# A seminar walk across an antibody–antitoxin interface

## How the starting design sits

Our target is a HicB family antitoxin from Actinomycetes; such proteins typically neutralize a partner toxin. The binder is an antibody Fv, numbered sequentially along each chain. Binder residues carry the prefix H: or L:, and residues without a prefix belong to the target. Every structure and every outcome here is computed by a prediction model; nothing is measured at the bench.

Target sequence: MSERRQVLLRVDPAVHDALTRWANDEFRSVNAHIELVLRRALAEAGRMPKQAAPLPKRGRPRSTDD

Starting design: VH: QVQLQESGPGLVKPSETLSLTCTVSGGSVSDSKYKWGWIRQPPGKGLEWIGSILSNGYTNYNPSLKSRVTISVDTSKNQFSLKMNSMTAADTAVYYCARIAPLESDDEDALTTLFFDYWGQGTLVTVSS VL: QSALTQPPSVSGAPGQRVAISCTGSSANIEGGVAFHWYQQLPRTAPKLLIYGDDQRPSGVPDRFSGSQSGTSASLVITGLQPEDEADYFCQSEDLLRDLLVFGTGTKVTVL

Backbone model:
């Protein structure tokens, strides 16, 4: 399955801001970070489906030659 | 070019606290594009990530060490530091500091992954009576 | 615990090809993460060799190449030279445990 589902979340503004700060500290978009948090919660609950595709892979690599 | 150098005592008594400092030159510890990390290697053995810090103070720790590790940053000295409590003989290792870089992505759905692009030369810490 | 397993040693004669595998031990090393490789010459610090599965930093010869398939990665050295005798470590992430993970290490011996 190649198409990702969309879910509109309505959350408390302070929760949204906390998630945004956390994502930034991890060098992640808010969307990728939220999905990872959900995957961790599913895994902890024993509800992670075996058929879940991995999260999409990265874009351009950064050069280490400064 | 960024350079990292570890400093601190090479001998620590059992149950005491290890304190190491990494001095960054040719770059800035305040550069928010990077995290700053500690890794250790027992003699003749493999590498173990200890933890990392971002310049705003945000830390990640290896869960197996988290209860005894504190990493901090001092932007005015261009340094970051490691404290590890309750040292035992099993903690004898070469300790490295390193810069941690993200593998950038232009896809908002994709995860960032991290790697260690510059390493210090390492400092041996021996835990002995 | 999640681990990246590498063969303890591989060897080859000068000019030959060697390959080092890096295999995730459980499903927590997901195929959505990249693998990175480090060379550690005797009594020196590790040095970044390959990042993002297959990218070489400036100064790393093109006889070093990396690849990835699922939860496994491979480092290939072609045209093996005496200076390639070193320990090689892969590295990736256990995203569910928020853990940066190094492989068990491979000693490359040049015969």

The starting design grips two helices and two loops. H:K35, H:Y58 and H:N60 meet the first helix around W22, D25 and E26. H-CDR3 crosses the F27–S29 loop, with H:L111 against A32, L36 and L55 and H:D109 paired with R4. The light chain covers R39 and R40 on the second helix, and L:D53 pairs with K57 and R58 in the basic tail. This is the current lead, and each candidate is compared with whichever lead stands at the time.

## H-CDR3 and its flanks, over F27 and the tail

The first candidate combines H:A110Y and H:L114D in H-CDR3 with L:S58N in L-CDR2. It is predicted to destabilize the complex strongly, so the lead stays. The tyrosine keeps alanine's contacts with P56 and R58 and adds K57. H:L114, however, rests on F27, and the aspartate largely loses that contact. L:58 has no steady target contact either way. A likely reason is that a charged side chain is a poor match for the aromatic F27, though the three substitutions are not separated.

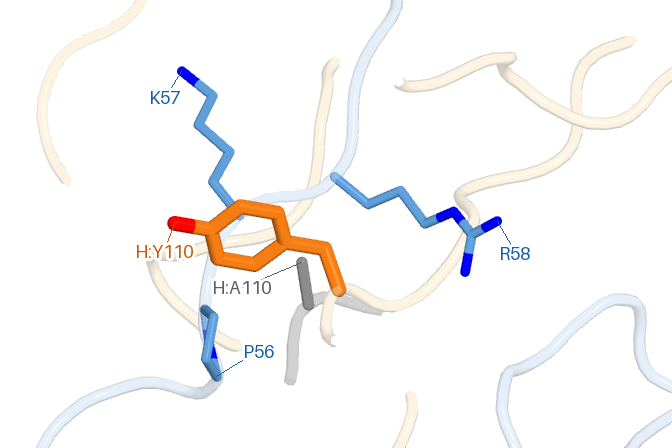
Close-up of H:A110Y with target P56, K57 and R58: old side chain gray, new one orange, target residues blue. The close-ups each come from a single predicted structure, whose polar contacts are dashed; the text counts only contacts that most of the models share.

Next come H:K33S in H-CDR1 and L:Q55K in L-CDR2. Together they are predicted to be harmless, and the lead is unchanged. H:33 has only marginal contact with F27, as lysine or as serine. L:55 grazes P61 before and G59 after. With so little contact at stake, a flat result is unsurprising.

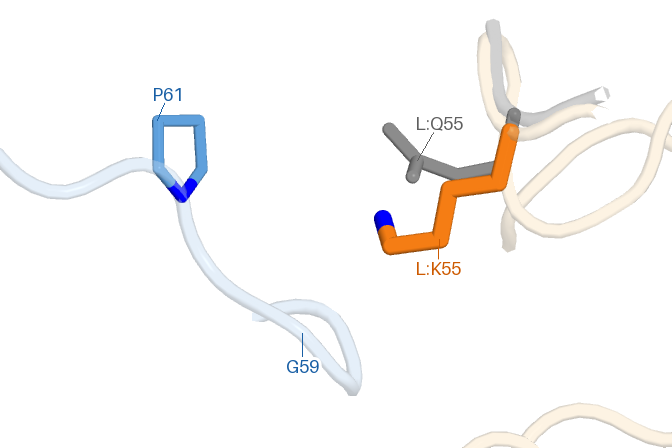
Close-up of L:Q55K with target G59 and P61.

Now H:S105N in H-CDR3 and L:Y51L in the light-chain framework. This candidate ranks level with the current lead and is not carried forward. H:S105 touches R58 and hydrogen-bonds to the backbone of G59; the asparagine keeps only a light touch on G59. L:51 has no steady contact in either form. The lost contacts carry no visible predicted cost, and the model does not show why.

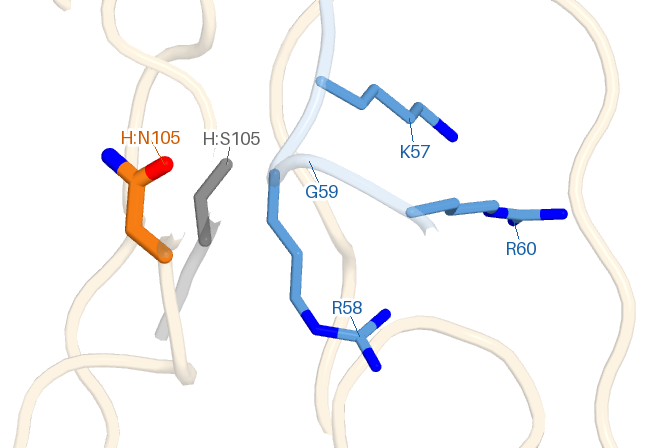
Close-up of H:S105N with target K57, R58, G59 and R60.

## The light chain over L36 and R40, and H-CDR3 opposite

The next candidate pairs L:V33T in L-CDR1 with L:L95F in L-CDR3. It is predicted to stabilize the complex, and becomes the current lead. L:T33 gains a hydrogen bond from its own backbone to K57, where valine made only slight contact. L:F95 keeps its backbone hydrogen bond to R40 and adds contact with L36. The larger, greasy ring plausibly suits leucine, but the two substitutions arrive together and share the credit.

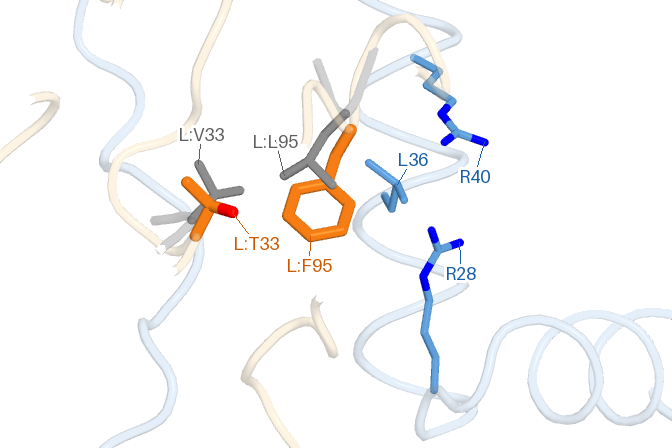
Close-up of L:L95F and L:V33T with target R28, L36 and R40.

On that lead, we try H:E104A and H:E108T in H-CDR3 with L:D54G in L-CDR2. The candidate is predicted to be neither helpful nor harmful, so the lead holds. H:E104 only grazes R58; the alanine forms a backbone-to-backbone hydrogen bond with R60. H:108 keeps its backbone hydrogen bond to S29 and adds one with A32. L:54 has no steady contact. Since H:108 works here through its backbone, its side chain may matter little.

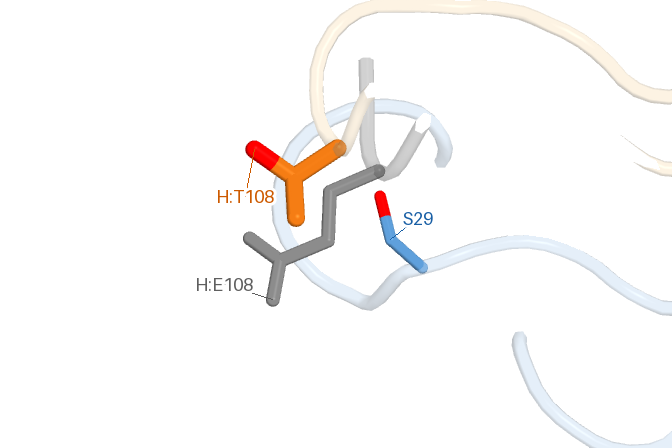
Close-up of H:E108T with target S29.

## From E26 to the K57–R58 stretch

H:N60E in H-CDR2 joins H:A110W in H-CDR3. This candidate ranks far lower, and the lead stays. H:N60 hydrogen-bonds to E26; the glutamate instead places like charge beside it. H:W110 leaves P56 for R28 and S29, while H:D109 loses its contacts with R4 and P56. Repulsion at E26 is one plausible cause, the displaced loop contacts another; this candidate can't tell them apart.

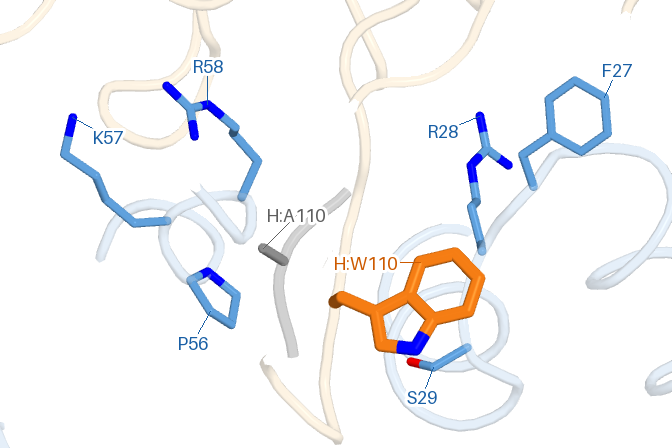
Close-up of H:A110W with target F27, R28, S29, P56, K57 and R58.

Two light-chain substitutions follow, L:G31A in L-CDR1 and L:L96F in L-CDR3. The modelled interaction stays about as strong as before, and neither is kept. L:31 has slight contact with the P54–K57 loop, reduced to L55 alone as alanine. L:F96 still covers R39 and R40 and now reaches A43. Elsewhere, H:Y58 loses its contacts with W22. The larger ring finds more surface, yet brings no predicted gain.

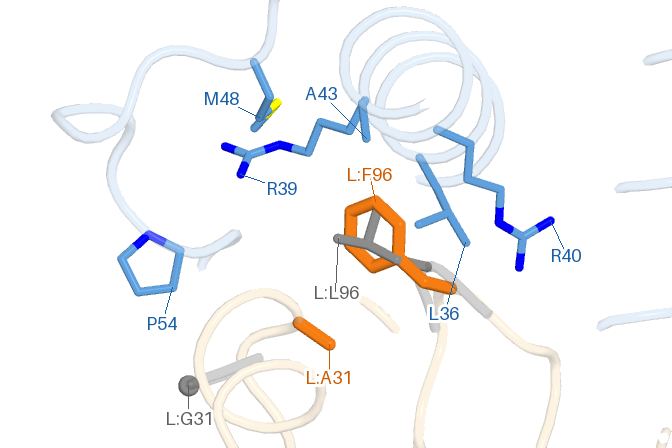
Close-up of L:L96F and L:G31A with target L36, R39, R40, A43, M48 and P54.

L:N28K and L:A34D, both in L-CDR1, make up the next candidate. It ranks higher, and both substitutions enter the current lead. L:28 has no steady target contact, before or after. L:A34 merely grazes K57, whereas the aspartate forms salt bridges with K57 and R58. Negative charge facing two basic residues is the likeliest reason, though L:N28K is not tested alone.

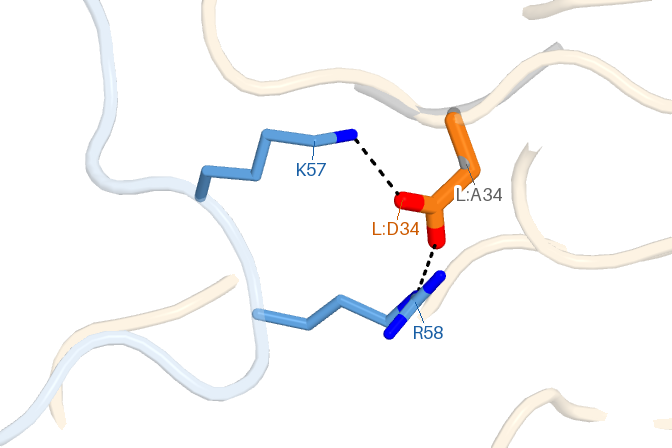
Close-up of L:A34D with target K57 and R58.

What if that charge is removed? L:D34N comes together with H:N56S in H-CDR2. The complex is predicted to be destabilized, and the lead stays. L:N34 keeps only faint contact with K57 and R58, and L:D53 loses its own salt bridge with R58. Meanwhile H:S56 gives up asparagine's hydrogen bond to D25. Losing the charge at L:34 fits the drop, but H:N56S may contribute too.

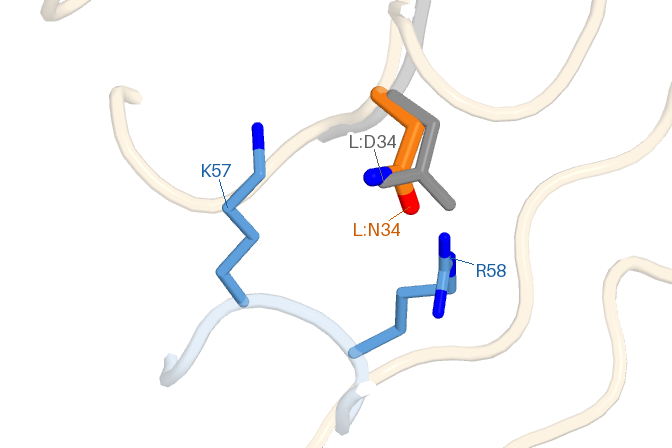
Close-up of L:D34N with target K57 and R58.

Here H:N60D in H-CDR2 meets H:D109G in H-CDR3 and L:F95L in L-CDR3. The modelled interaction gets much weaker, and nothing is carried forward. H:D60 swaps a hydrogen bond to E26 for like charge near it. H:D109 pairs with R4, hydrogen-bonds to N31 and touches P56; glycine has no side chain to do this. L:L95 keeps the contacts phenylalanine had with L36 and R40. The lost salt bridge and the charge beside E26 are both plausible causes.

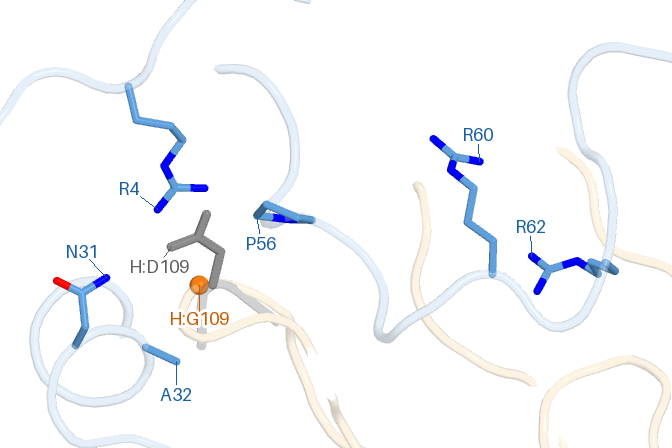
Close-up of H:D109G with target R4, N31, A32, P56, R60 and R62.

## The P54–R58 loop, seen from both chains

H:A110V and H:L111I sit side by side in H-CDR3. As a pair they rank about even with the current lead, which remains in place. H:V110 makes fuller contact with P56, K57 and R58 than alanine does. H:I111 keeps leucine's contacts with A32, L36 and L55, as one expects from a side chain equally greasy and similar in size. Against that, L:D53 loses its salt bridge with R58, and H:S105 its hydrogen bond to the backbone of G59.

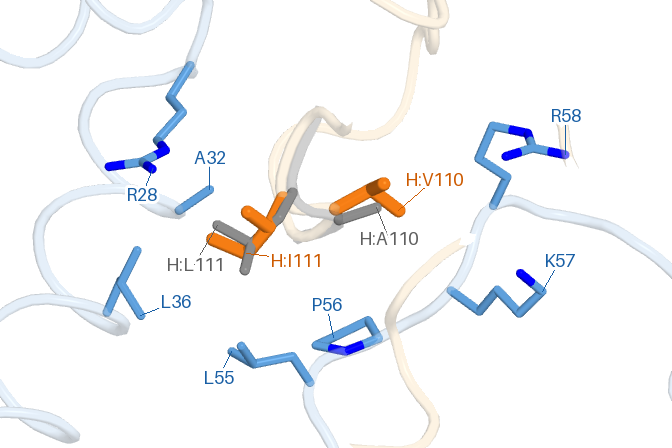
Close-up of H:L111I and H:A110V with target R28, A32, L36, L55, P56, K57 and R58.

In the light chain, L:G32K in L-CDR1 is combined with L:D98W in L-CDR3. The pair is predicted to be harmful, and the lead is kept. L:G32 shares a backbone-to-backbone hydrogen bond with L55; the lysine loses it and rests on P54. L:D98 has a salt bridge with R40, despite sitting near the like-charged E26. Tryptophan touches both residues but carries no charge to pair with R40, which may explain part of the loss.

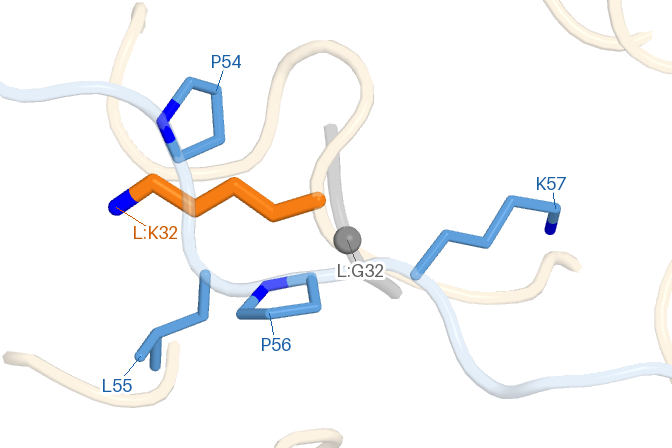
Close-up of L:G32K with target P54, L55, P56 and K57.

H:A110V returns, now with H:K33S in H-CDR1 and L:E30D in L-CDR1. This candidate ranks higher and becomes the current lead. H:V110 again settles against P56 and R58, and H:33 still only grazes F27. L:E30 has marginal contact with P54; the aspartate rests on P54 and L55 and hydrogen-bonds to the backbone of L55. Those new contacts make L:E30D a plausible contributor, but no candidate isolates it.

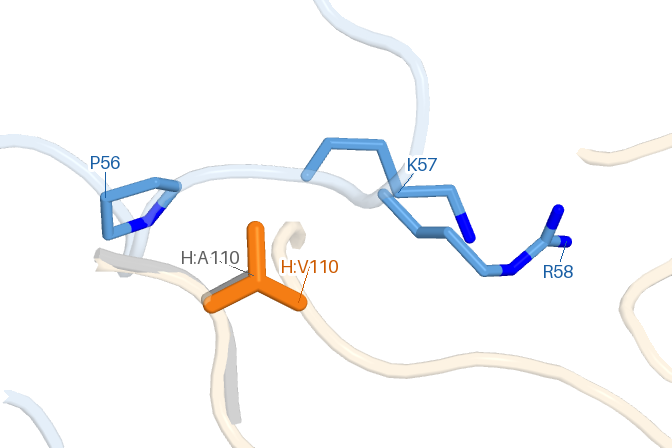
Close-up of H:A110V with target P56, K57 and R58.

## W22, R4 and the middle of H-CDR3

H:S32G in H-CDR1 and H:Y58N in H-CDR2 come next. The candidate is predicted to be harmless overall, and the lead does not change. H:32 has slight contact with F27 in both forms. H:Y58 touches W22, D25 and E26 and hydrogen-bonds to W22 and E26, while the asparagine keeps only D25. So much lost contact would suggest a penalty, and the model offers no clear reason for its absence.

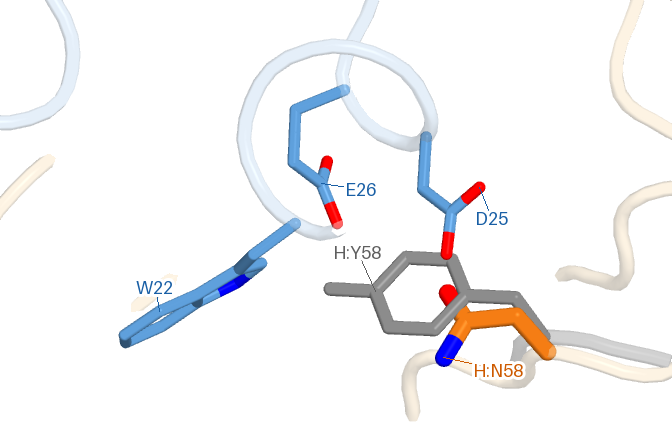
Close-up of H:Y58N with target W22, D25 and E26.

H:N60Y in H-CDR2 appears with H:D109K in H-CDR3. The complex is predicted to be strongly destabilized, and the lead stands. H:Y60 keeps the hydrogen bond to E26 and adds contact there. H:D109, now paired with both R4 and R60, becomes a lysine with only faint contacts. Putting positive charge near those arginines is a likely cause, although H:K35 also loses its hydrogen bond to the backbone of D25.

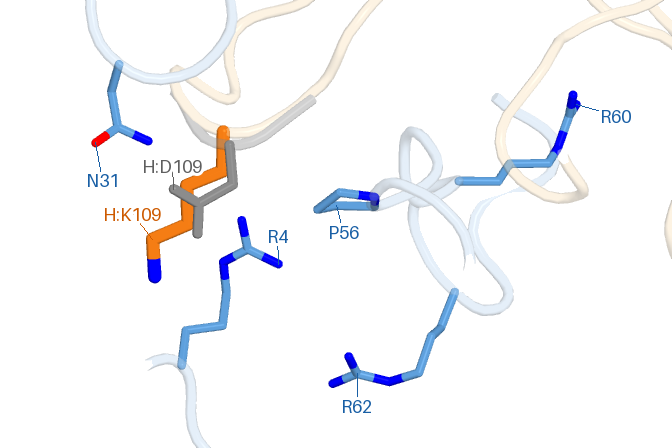
Close-up of H:D109K with target R4, N31, P56, R60 and R62.

Two lysines enter H-CDR3 together, H:V110K and H:T112K. This candidate ranks far lower and is dropped. H:K110 touches P56, K57 and R58 and hydrogen-bonds to the backbone of K57. H:K112 still rests on F27 but loses threonine's hydrogen bond to that residue's backbone. H:D109 also loses its salt bridge with R4. More positive charge beside K57 and R58 is a plausible drawback.

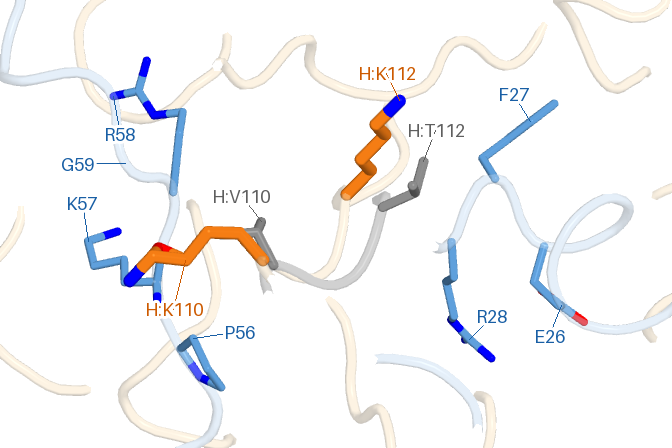
Close-up of H:V110K and H:T112K with target E26, F27, R28, P56, K57, R58 and G59.

Then H:D109L and H:V110L, again neighbours in H-CDR3. The modelled interaction gets weaker, so the lead is unchanged. H:L109 holds on to P56 but loses the salt bridges with R4 and R60 and the hydrogen bond to N31. H:L110 touches P56, K57 and R58, slightly more than valine. The missing negative charge at H:109 probably matters, though H:V110L is not excluded.

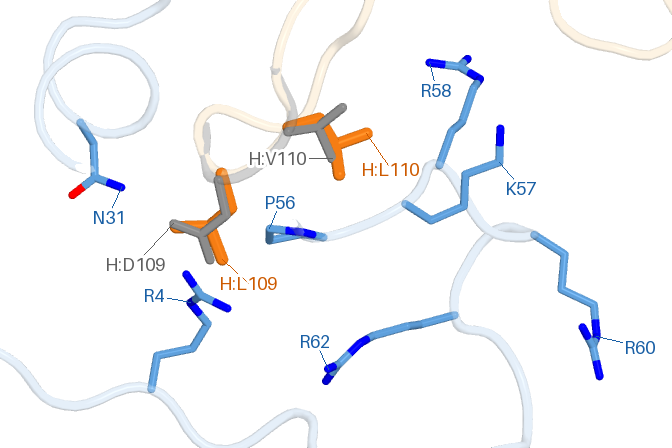
Close-up of H:D109L and H:V110L with target R4, N31, P56, K57, R58, R60 and R62.

H:L103I and H:L111S in H-CDR3 join L:D53R in L-CDR2. This candidate ranks lower, and the current lead survives. H:I103 keeps its contact with R58. H:L111 covers R28, A32, L36 and L55, but the small, polar serine only grazes R28 and A32. L:R53 replaces salt bridges to K57 and R58 with like charge near R58. Both of those losses could weaken the complex, and their shares are unknown.

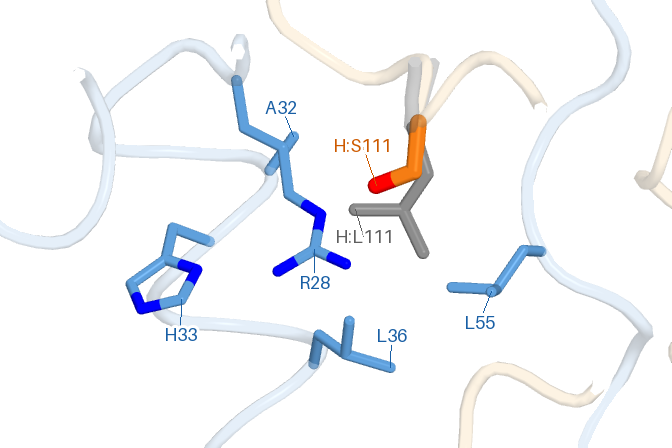
Close-up of H:L111S with target R28, A32, H33, L36 and L55.

## The design that stands at the end

The overall best is the lead built from L:V33T, L:L95F, L:N28K, L:A34D, H:K33S, H:A110V and L:E30D. It ranks far higher than the starting design, and its modelled interface is confident. Whether it really binds is unknown.

Final design: VH: QVQLQESGPGLVKPSETLSLTCTVSGGSVSDSSYKWGWIRQPPGKGLEWIGSILSNGYTNYNPSLKSRVTISVDTSKNQFSLKMNSMTAADTAVYYCARIAPLESDDEDVLTTLFFDYWGQGTLVTVSS VL: QSALTQPPSVSGAPGQRVAISCTGSSAKIDGGTDFHWYQQLPRTAPKLLIYGDDQRPSGVPDRFSGSQSGTSASLVITGLQPEDEADYFCQSEDFLRDLLVFGTGTKVTVL

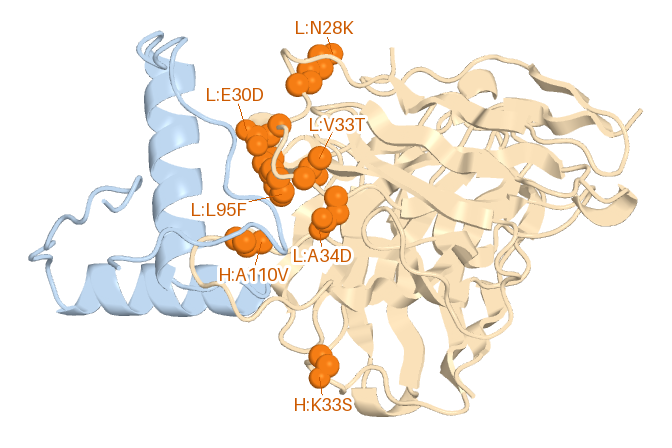
The whole final complex, with the target pale blue, the binder pale orange and the side chains that differ from the start as orange spheres.

## What this target wants from a binder

The predictions favor negative charge against the basic tail. At H:109, aspartate faces R4 and R60, and glycine, lysine and leucine all rank lower, each alongside other substitutions. At L:34 and L:53, acids pair with K57 and R58, and the candidates that remove them also rank lower.

Around L36, they favor greasy side chains. H:111 tolerates isoleucine for leucine, while serine appears in a weaker candidate. Phenylalanine at L:95 arrives with a gain shared with L:V33T. H:L114 against F27 also looks worth keeping, on the evidence of one mixed candidate.

At H:110, valine is the best-supported choice. Tyrosine, tryptophan, lysine and leucine all appear in candidates that rank lower, so more contact there is no guarantee of a stronger complex. At H:60, beside E26, a neutral asparagine is the cautious choice: glutamate, aspartate and tyrosine all come with large predicted losses, never in isolation.

What to avoid, then, is acid beside E26 without a basic partner, added positive charge near the tail, and the loss of greasy cover over L36. Elsewhere there is freedom: H:33, H:105 and even H:58 accept changes at little predicted cost. That last case is a useful caution, because counting contacts alone does not foretell the ranking.